# An antibody Fv against a Vibrio LysR family regulator

A phenylalanine on one of the target's helices stood out at this site, which also took in a pair of lysines, a pair of glutamates and neighboring loops. The target was a LysR family transcriptional regulator from Vibrio, possibly just one domain of it. Every structure here was generated by a model, and every effect on binding was predicted from those structures rather than measured.

Target sequence: MNVLTSIKSFIVTVEEGSFTGAAKKIGVSKSLVSRHVRELEAYLNTRLLNRSTKSLSLTEVGRRYFNEAHGLVDGIEDLNDSLRFDSSEMICSSQTGHL

Starting Fv: VH: EVQLQQSGPELVQPGASVKISCKTSGYNFDDSHMHWVKQSHGKSLEWIGGIFIILDKISYKQSFKDKATLTVDKSSSTAYMELNSLTSEDSAVYYCATTNMRYWGQGTLVTVSA VL: DILLTQSPAILSVSPGERVSFSCRASQSVSEFLHWFQQRINGSPRLLIEYADDLVSGIPSRFSGSGSGTDFTLTINSVESEDIADYYCQQSYQSPYTFGSGTKLEIK

Backbone model:
């Protein structure tokens, strides 16, 4: 399991409010996103999501984890992007900020 | 059952402010988004802005930044939008809508009298 | 801002006919394109999310297709209850935007 990949899947799932939206944004299957979240929960030995059919909701631990982790993941990606693409030349990325 | 119940219609004078409420039930409000959408008479829908409630992160369409203020009260699972300095161009139906605009309120008619 | 162009402005069809609604984006929105129905005096109702995912509880006569810039909503056999305005909406980037709508009439 790649822990950072699994955390990213969790973060994007919460931000999108759906596994389908997360899968499309990341560019992988819905089942893979779901598996990443389950693997992260196993790795952390706790549940992060309540799996309701009506809407996505977080456990109390999941909410706390999301609040603290989302900025760290964004920061790592921003660092990687700045080193890989040089900020003075061009940013040509499909990774866009939004709600 | 998911429900979004908006406050009733408003008839106001130019220059006034109005605060529309959107009371929710049947889902986890705190982990969701709330969007606000304007529909002028006989016209299309226009996204005003939204709040990602878990992060208290608010985004506005640029044209609404000085017009609208979005807030939430987690204890009552209620979202609010305040519109200031009203003009006749603000006369419209205003909707609240959840994450991915899956569920919508019934709309609030705001009429700004001349 | 991403402009969504819906055409035609009005569709007039007989009951039982197949009808298609077009939505064209000014730049790629990937699959982040959603379809709404609005009946007279009603709130918008989500029909299709992410281009082709039928929302639970929506009749199977509705379907969506497309990716990138060109999207289609289809009703394979129009019923009288389908009289409404139809909107596309993108959630690819802020600000979110809606198309101007297509009115469906039954003749």
């Amino acid at each position: 399991m790649n822990v950072l990949t699994s955390i990213k899947s969790f973060i994007v799932t919460v931000e999108e409010g759906s596994f389908t939206g997360a899968a499309k944004k990341i560019g992988v299957s819905k089942s893979l996103v779901s598996r990443h979240v389950r693997e992260l929960e196993a790795y952390l030995n706790t549940r992060l999501l309540n799996r309701s059919t009506k809407s996505l909701s977080l456990t109390e631990v999941g909410r706390r984890y999301f609040n603290e982790a989302h900025g760290l993941v964004d920061g790592i990606e921003d660092l990687n992007d700045s080193l890989r693409f040089d900020s003075s030349e061009m940013i040509c990325s499909s990774q866009t900020g939004h709600l | 059952e998911v429900q979004l119940q908006q406050s009733g219609p408003e008839l106001v004078q130019p220059g006034a402010s109005v605060k529309i409420s959107c009371k929710t039930s049947g889902y986890n409000f705190d982990d969701s988004h709330m969007h606000w959408v304007k529909q002028s008479h006989g016209k299309s829908l226009e996204w005003i802005g939204g709040i990602f409630i878990i992060l208290d992160k608010i985004s506005y369409k640029q044209s609404f930044k000085d017009k609208a203020t979005l807030t939430v009260d987690k204890s009552s699972s209620t979202a609010y939008m305040e519109l200031n300095s009203l003009t006749s161009e603000d006369s419209a139906v205003y909707y609240c809508a959840t994450t991915n605009m899956r569920y919508w309120g019934q709309g609030t008619l705001v009429t700004v009298s001349a | 801002d991403i402009l969504l162009t819906q055409s035609p402005a009005i569709l007039s069809v007989s009951p039982g006919e197949r009808v298609s609604f077009s939505c064209r984006a000014s730049q790629s929105v990937s699959e982040f394109l959603h379809w709404f129905q609005q009946r007279i005096n009603g709130s918008p109702r989500l029909l299709i999310e992410y281009a082709d995912d039928l929302v639970s509880g929506i009749p199977s006569r509705f379907s969506g297709s497309g990716s990138g810039t060109d999207f289609t909503l289809t009703i394979n056999s129009v019923e009288s209850e389908d009289i409404a305005d139809y909107y596309c909406q993108q959630s690819y980037q802020s600000p979110y935007t809606f198309g101007s709508g297509t009115k469906l009439e039954i003749k």

Binder residues are marked HC (heavy chain) or LC (light chain), and unmarked residues belong to the target. Numbering is sequential along each chain. Each design was made from, and compared with, the best one so far, called the parent.

## HC F52L and HC N100I

HC Phe52 in CDR-H2 lay against Val14, Glu15 and Phe66, while HC Asn100 in CDR-H3 hydrogen-bonded to the Glu16 backbone. With both replacements in place, predicted binding fell, and the starting Fv remained the parent. HC Leu52 only grazed Glu15, and HC Ile100 only grazed Glu16. Leucine probably covered less surface than the ring, and isoleucine has no side-chain hydrogen bond to offer. Either loss could have mattered.

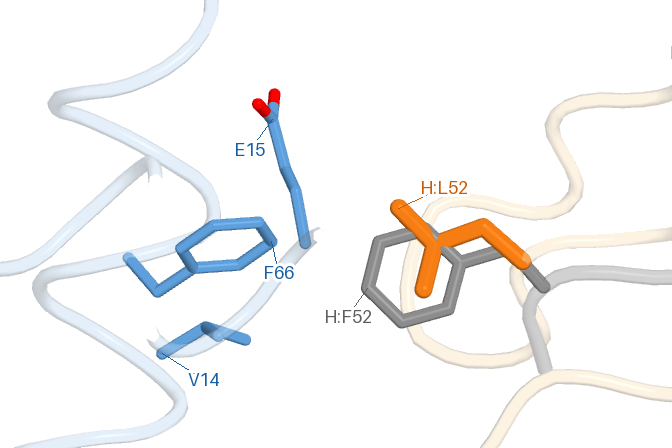
HC F52L beside Val14, Glu15 and Phe66, with the old side chain gray, the new one orange and target residues blue, as in all close-ups. In every panel, a dashed line is a polar contact in that particular model; the text follows the consensus of the predictions, so the two can differ.

## HC I54L and LC D53E

HC Ile54 in CDR-H2 rested on Arg63 and Phe66, and LC Asp53 in CDR-L2 just reached Thr20. The double replacement was predicted to be beneficial and became the parent. HC Leu54 kept the same partners, while LC Glu53 settled against Thr20. Glutamate's extra methylene may have closed a gap, though the two effects were not separated.

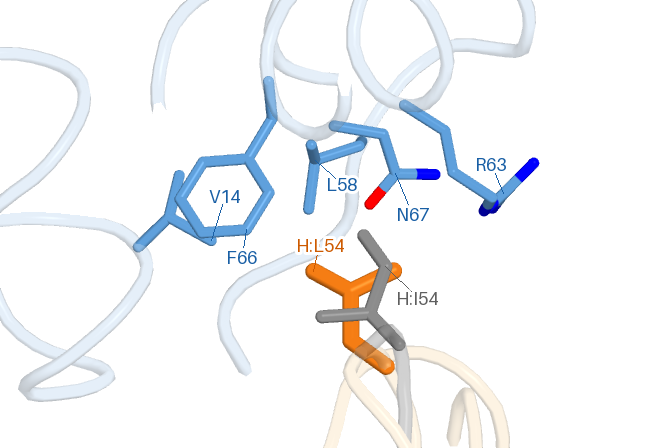
HC I54L with Val14, Leu58, Arg63, Phe66 and Asn67.

## HC N28S and HC S32G

In CDR-H1, HC Asn28 leaned on Ser57, and HC Ser32 had no lasting target contact. This variant was expected to leave the Fv better able to bind, so both replacements were carried forward. HC Ser28 stayed against Ser57 and added a hydrogen bond to Ser55, while HC Gly32 remained out of contact. The new bond may have helped, as may the backbone freedom of glycine.

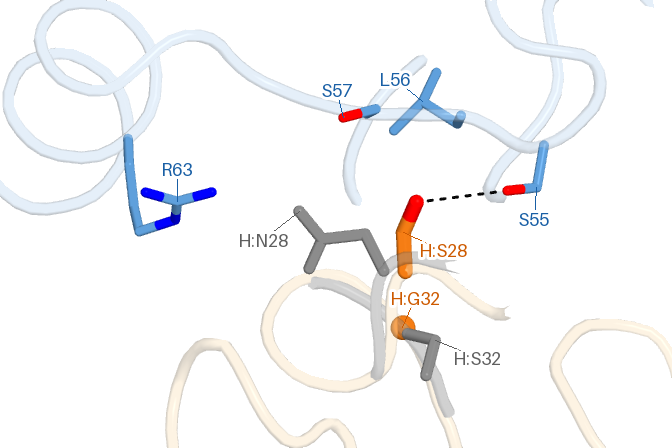
HC N28S and HC S32G with Ser55, Leu56, Ser57 and Arg63.

## LC S94T

LC Ser94 in CDR-L3 had no regular partner on the target. With threonine in its place, predicted binding stayed about level, and the parent was kept. LC Thr94 found no partner either, so its added methyl group presumably had little to act on.

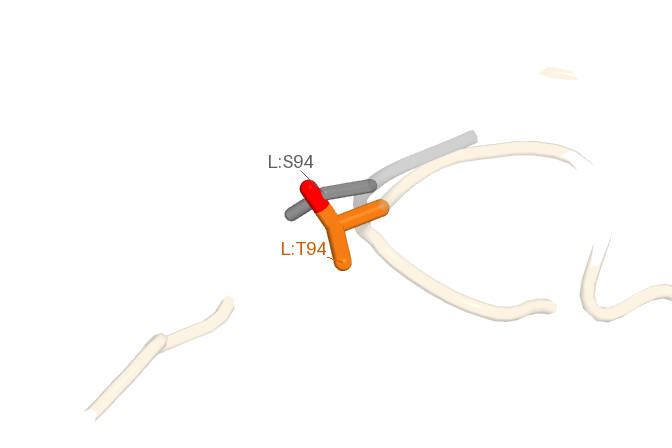
LC S94T, with no target residue near enough to draw.

## HC D31S and LC F32E

HC Asp31 formed a salt bridge with Arg63, touched Leu58 and hydrogen-bonded to its backbone. LC Phe32 in CDR-L1 lay across Lys24 and Lys25. The predicted verdict was strongly detrimental, and the pair was dropped. The variant could not be placed reliably on the target. Serine lacked the charge for the salt bridge, and glutamate, although opposite in charge to the lysines, lacked a broad face for their hydrocarbon stems. Either could have been responsible.

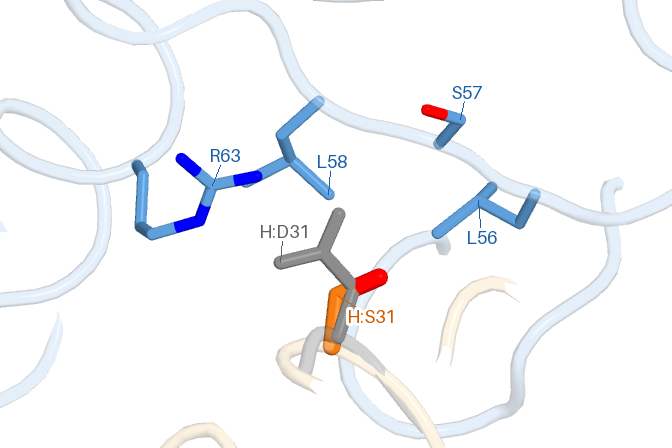
HC D31S laid onto the parent's pose, with Leu56, Ser57, Leu58 and Arg63.

## HC G32V and HC L54I

HC Gly32 made no consistent contact, and HC Leu54 sat against Arg63 and Phe66. These replacements were expected to leave the Fv much less able to bind and were discarded. HC Val32 still did not engage the target. HC Ile54 touched Phe66 and Asn67 but lost Arg63, and the parent's hydrogen bond from HC His33 to the Glu15 backbone disappeared. Since isoleucine had fitted position 54 at the start, the likelier cause was a branched valine distorting CDR-H1.

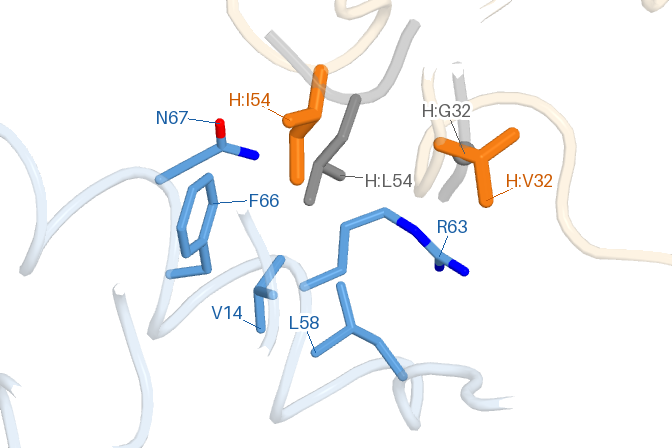
HC L54I and HC G32V with Val14, Leu58, Arg63, Phe66 and Asn67.

## HC H33M and HC L55Y

HC His33 hydrogen-bonded to the Glu15 backbone, and HC Leu55 in CDR-H2 nestled against Phe66 and His70. With methionine and tyrosine in place, predicted binding fell steeply, and neither was kept. No trustworthy binding arrangement emerged. Methionine could not reproduce the histidine's bond, and tyrosine may have crowded the helix, but their shares were unknown.

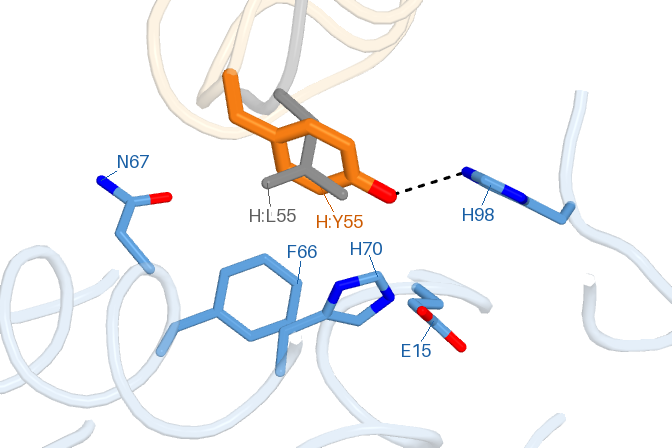
HC L55Y with Glu15, Phe66, Asn67, His70 and His98.

## HC L54Y

HC Leu54 was in contact with Arg63 and Phe66. Tyrosine alone at this position was computed to be highly detrimental, so the parent stood. The model gave no dependable complex. A spot that had accepted both leucine and isoleucine was probably too tight for a long, rigid ring with a polar tip.

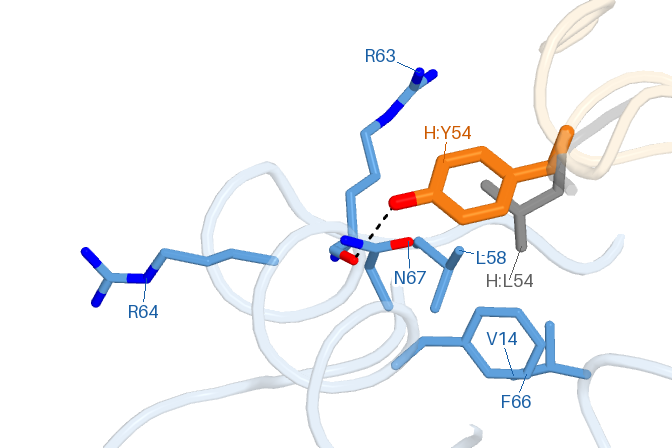
HC L54Y with Val14, Leu58, Arg63, Arg64, Phe66 and Asn67.

## HC F52A

The ring of HC Phe52 spanned Val14, Glu15 and Phe66. The alanine variant was expected to be far less able to bind and was set aside. Its position on the target was uncertain. A methyl group probably left this largely nonpolar patch unfilled, in keeping with the contacts that leucine had lost here earlier.

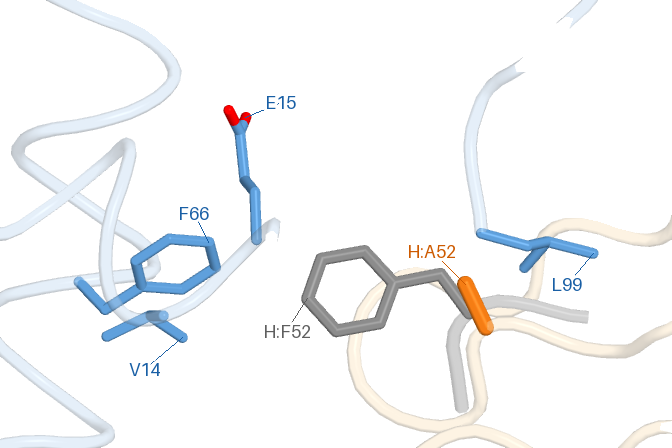
HC F52A with Val14, Glu15, Phe66 and Leu99.

## LC F32V

LC Phe32 covered Lys24 and Lys25. With valine in place, predicted binding dropped sharply, and phenylalanine was retained. LC Val32 reached only Lys25. LC Tyr50 gained a hydrogen bond to Glu16 but left Thr20, and HC His33 lost its bond to the Glu15 backbone. The ring had apparently steadied the whole interface, perhaps through both its size and the attraction between an aromatic face and lysine's charge.

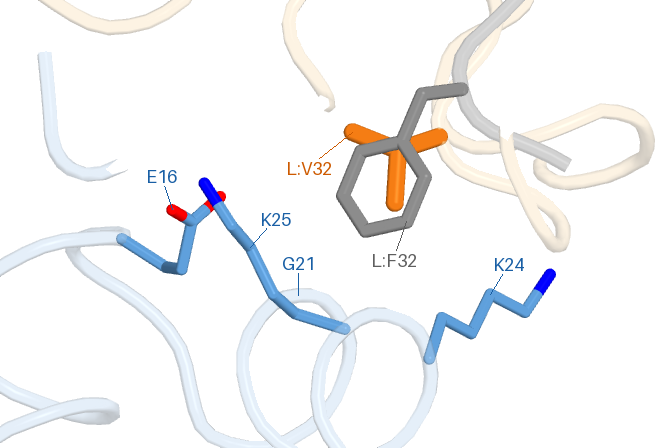
LC F32V with Glu16, Gly21, Lys24 and Lys25.

## HC L54I and LC E53D

HC Leu54 touched Arg63 and Phe66, and LC Glu53 lay against Thr20. Restoring both starting residues was predicted to be roughly inconsequential, and the parent was unchanged. HC Ile54 held both partners, while LC Asp53 only brushed Thr20. The contacts did not explain why this pair had helped earlier yet could now be undone, so that benefit looked modest or dependent on context. The result also pointed toward HC G32V as the trouble in the earlier HC L54I design.

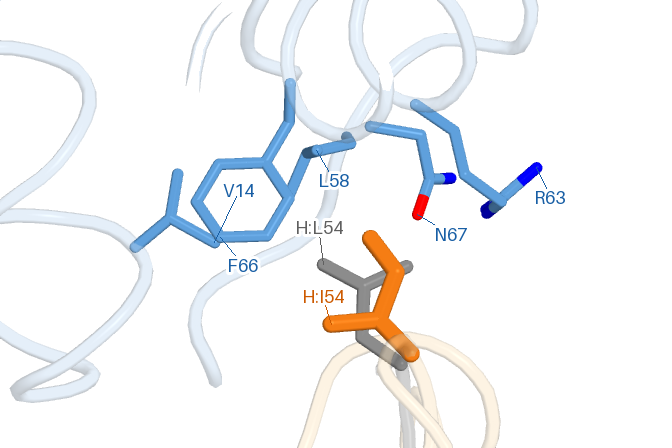
HC L54I with Val14, Leu58, Arg63, Phe66 and Asn67.

## HC L55G and LC Y50F

HC Leu55 met Phe66 and His70, and LC Tyr50 in CDR-L2 lay over Thr20, Gly21 and Lys24. This design was expected to be less able to bind and was not adopted. HC Gly55 lost His70 and scarcely reached Phe66, though HC Leu54 picked up Leu58. LC Phe50 preserved all of the tyrosine's packing. The missing leucine was therefore the more plausible cause, although the lost hydroxyl could have contributed.

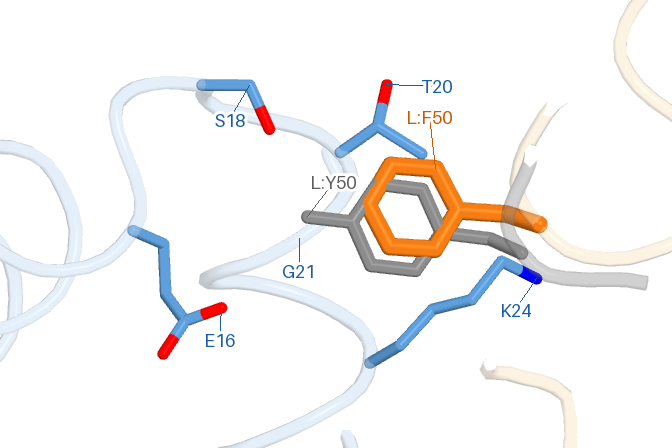
LC Y50F with Glu16, Ser18, Thr20, Gly21 and Lys24.

## HC T99V and LC Y50L

HC Thr99 in CDR-H3 skimmed Glu16 and Gly17, while LC Tyr50 rested on Thr20, Gly21 and Lys24. With both replacements in place, predicted binding fell a long way, and the parent stayed. The complex could not be modelled with confidence. Valine was close to threonine in size and replaced only a light contact, so suspicion fell mainly on the loss of the ring.

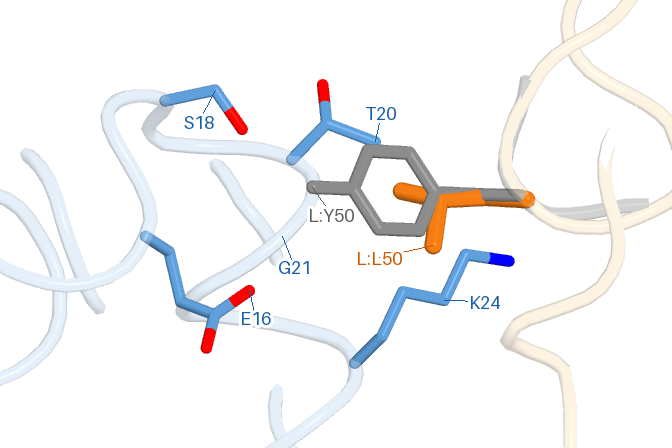
LC Y50L laid onto the parent's pose, with Glu16, Ser18, Thr20, Gly21 and Lys24.

## HC R102L and LC E53T

HC Arg102 in CDR-H3 had no stable target contact, and LC Glu53 touched Thr20. The computed verdict was detrimental, and both replacements were dropped. HC Leu102 also stayed clear of the target, and LC Thr53 hardly reached Thr20. Aspartate had made similarly light contact without a clear penalty, so reach alone was an unlikely explanation. The lost negative charge or an indirect effect on CDR-H3 may have mattered.

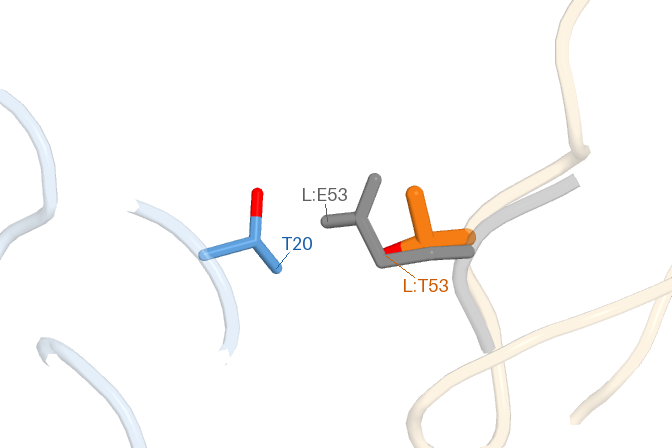
LC E53T beside Thr20.

## HC L54E and HC N100L

HC Leu54 lay against Arg63 and Phe66, and HC Asn100 bonded to the Glu16 backbone. The variant was expected to leave the Fv far less able to bind and was not pursued. No convincing placement was found. Glutamate might have paired with Arg63, but it put a charge beside Phe66, and leucine removed the amide that bonded to Glu16. Either change could have done the damage.

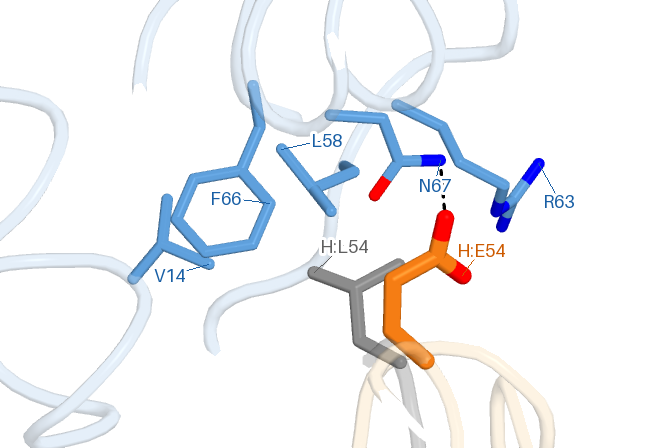
HC L54E with Val14, Leu58, Arg63, Phe66 and Asn67.

## HC L55K

HC Leu55 bridged Phe66 and His70. With lysine in place, predicted binding fell, so leucine stayed. HC Lys55 still lay along Phe66 but no longer met His70, a contact glycine had also lost. A compact nonpolar side chain seemed to suit this surface better than a flexible, charged one.

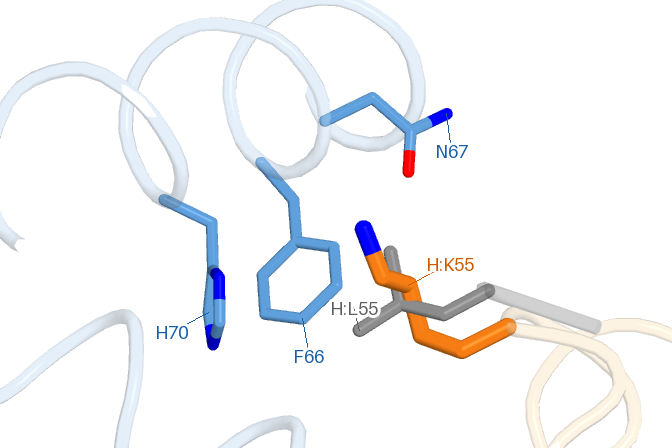
HC L55K with Phe66, Asn67 and His70.

## LC Y50L

LC Tyr50 covered Thr20, Gly21 and Lys24. On its own, leucine was predicted to be severely detrimental and was not kept. The model again failed to settle on a complex, so this replacement was enough to account for the earlier result with HC T99V. Because phenylalanine had preserved the packing, the surface over Gly21 probably called for a flat ring.

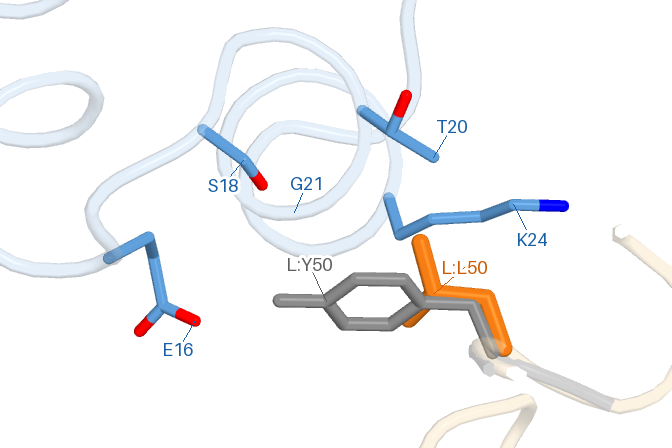
LC Y50L laid onto the parent's pose, with Glu16, Ser18, Thr20, Gly21 and Lys24.

## LC E31G

LC Glu31 in CDR-L1 leaned on Lys24 and formed a salt bridge with it. The glycine variant was expected to be better able to bind and became the parent. LC Gly31 only brushed Lys24, but LC Tyr50 gained contact with Ser18, and LC Glu53 gained a hydrogen bond to Thr20. Exposed salt bridges are often worth little, and removing this one may have let the light chain seat more closely.

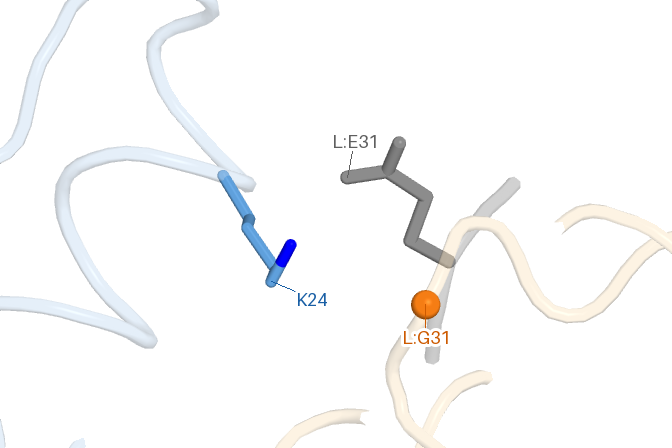
LC E31G beside Lys24.

## The resulting Fv

The LC E31G design was the best overall, with a confidently modelled interface and much better predicted binding than the start. It carried HC N28S, HC S32G, HC I54L, LC E31G and LC D53E.

Final Fv: VH: EVQLQQSGPELVQPGASVKISCKTSGYSFDDGHMHWVKQSHGKSLEWIGGIFILLDKISYKQSFKDKATLTVDKSSSTAYMELNSLTSEDSAVYYCATTNMRYWGQGTLVTVSA VL: DILLTQSPAILSVSPGERVSFSCRASQSVSGFLHWFQQRINGSPRLLIEYADELVSGIPSRFSGSGSGTDFTLTINSVESEDIADYYCQQSYQSPYTFGSGTKLEIK

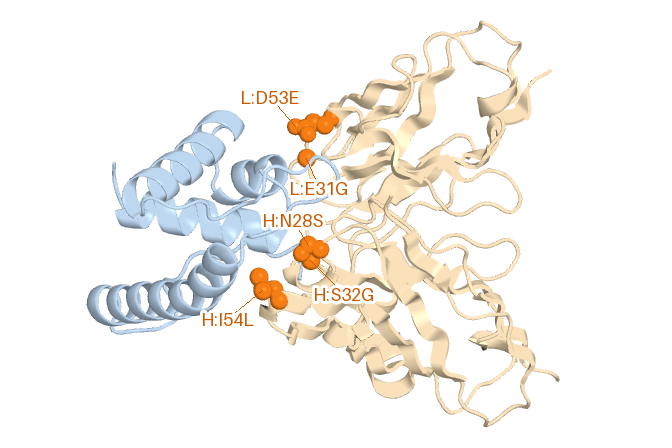
The whole final complex, with the target pale blue, the binder pale orange and side chains that differ from the start as orange spheres.

## What the target wanted from a binder

The predictions favored nonpolar cover around Phe66: an aromatic ring at HC 52, leucine or isoleucine at HC 54, and leucine at HC 55 to reach His70. They also favored rings at LC 32, over Lys24 and Lys25, and at LC 50, over Thr20, Gly21 and Lys24. Single replacements argued against shrinking any of these three rings, and against tyrosine at HC 54 or lysine at HC 55.

The favored polar contacts were HC Asp31 with Arg63 and the Leu58 backbone, HC His33 with the Glu15 backbone, HC Asn100 with the Glu16 backbone, and LC Glu53 with Thr20. These were changed only in pairs, so their individual worth was less certain. Glycine was preferred to a salt-bridging glutamate at LC 31, and HC 32 appeared best kept small.

In the final model, the end of the target sequence also lay against the Fv. Leu99 met HC His33, HC His35, HC Trp47 and HC Ser59, while LC Tyr92 bonded to Gly97 and LC Tyr96 to Gly97 and His98. No design isolated these contacts, so the firmest guidance from the predictions was to keep the three aromatic rings and the aliphatic pair beside Phe66.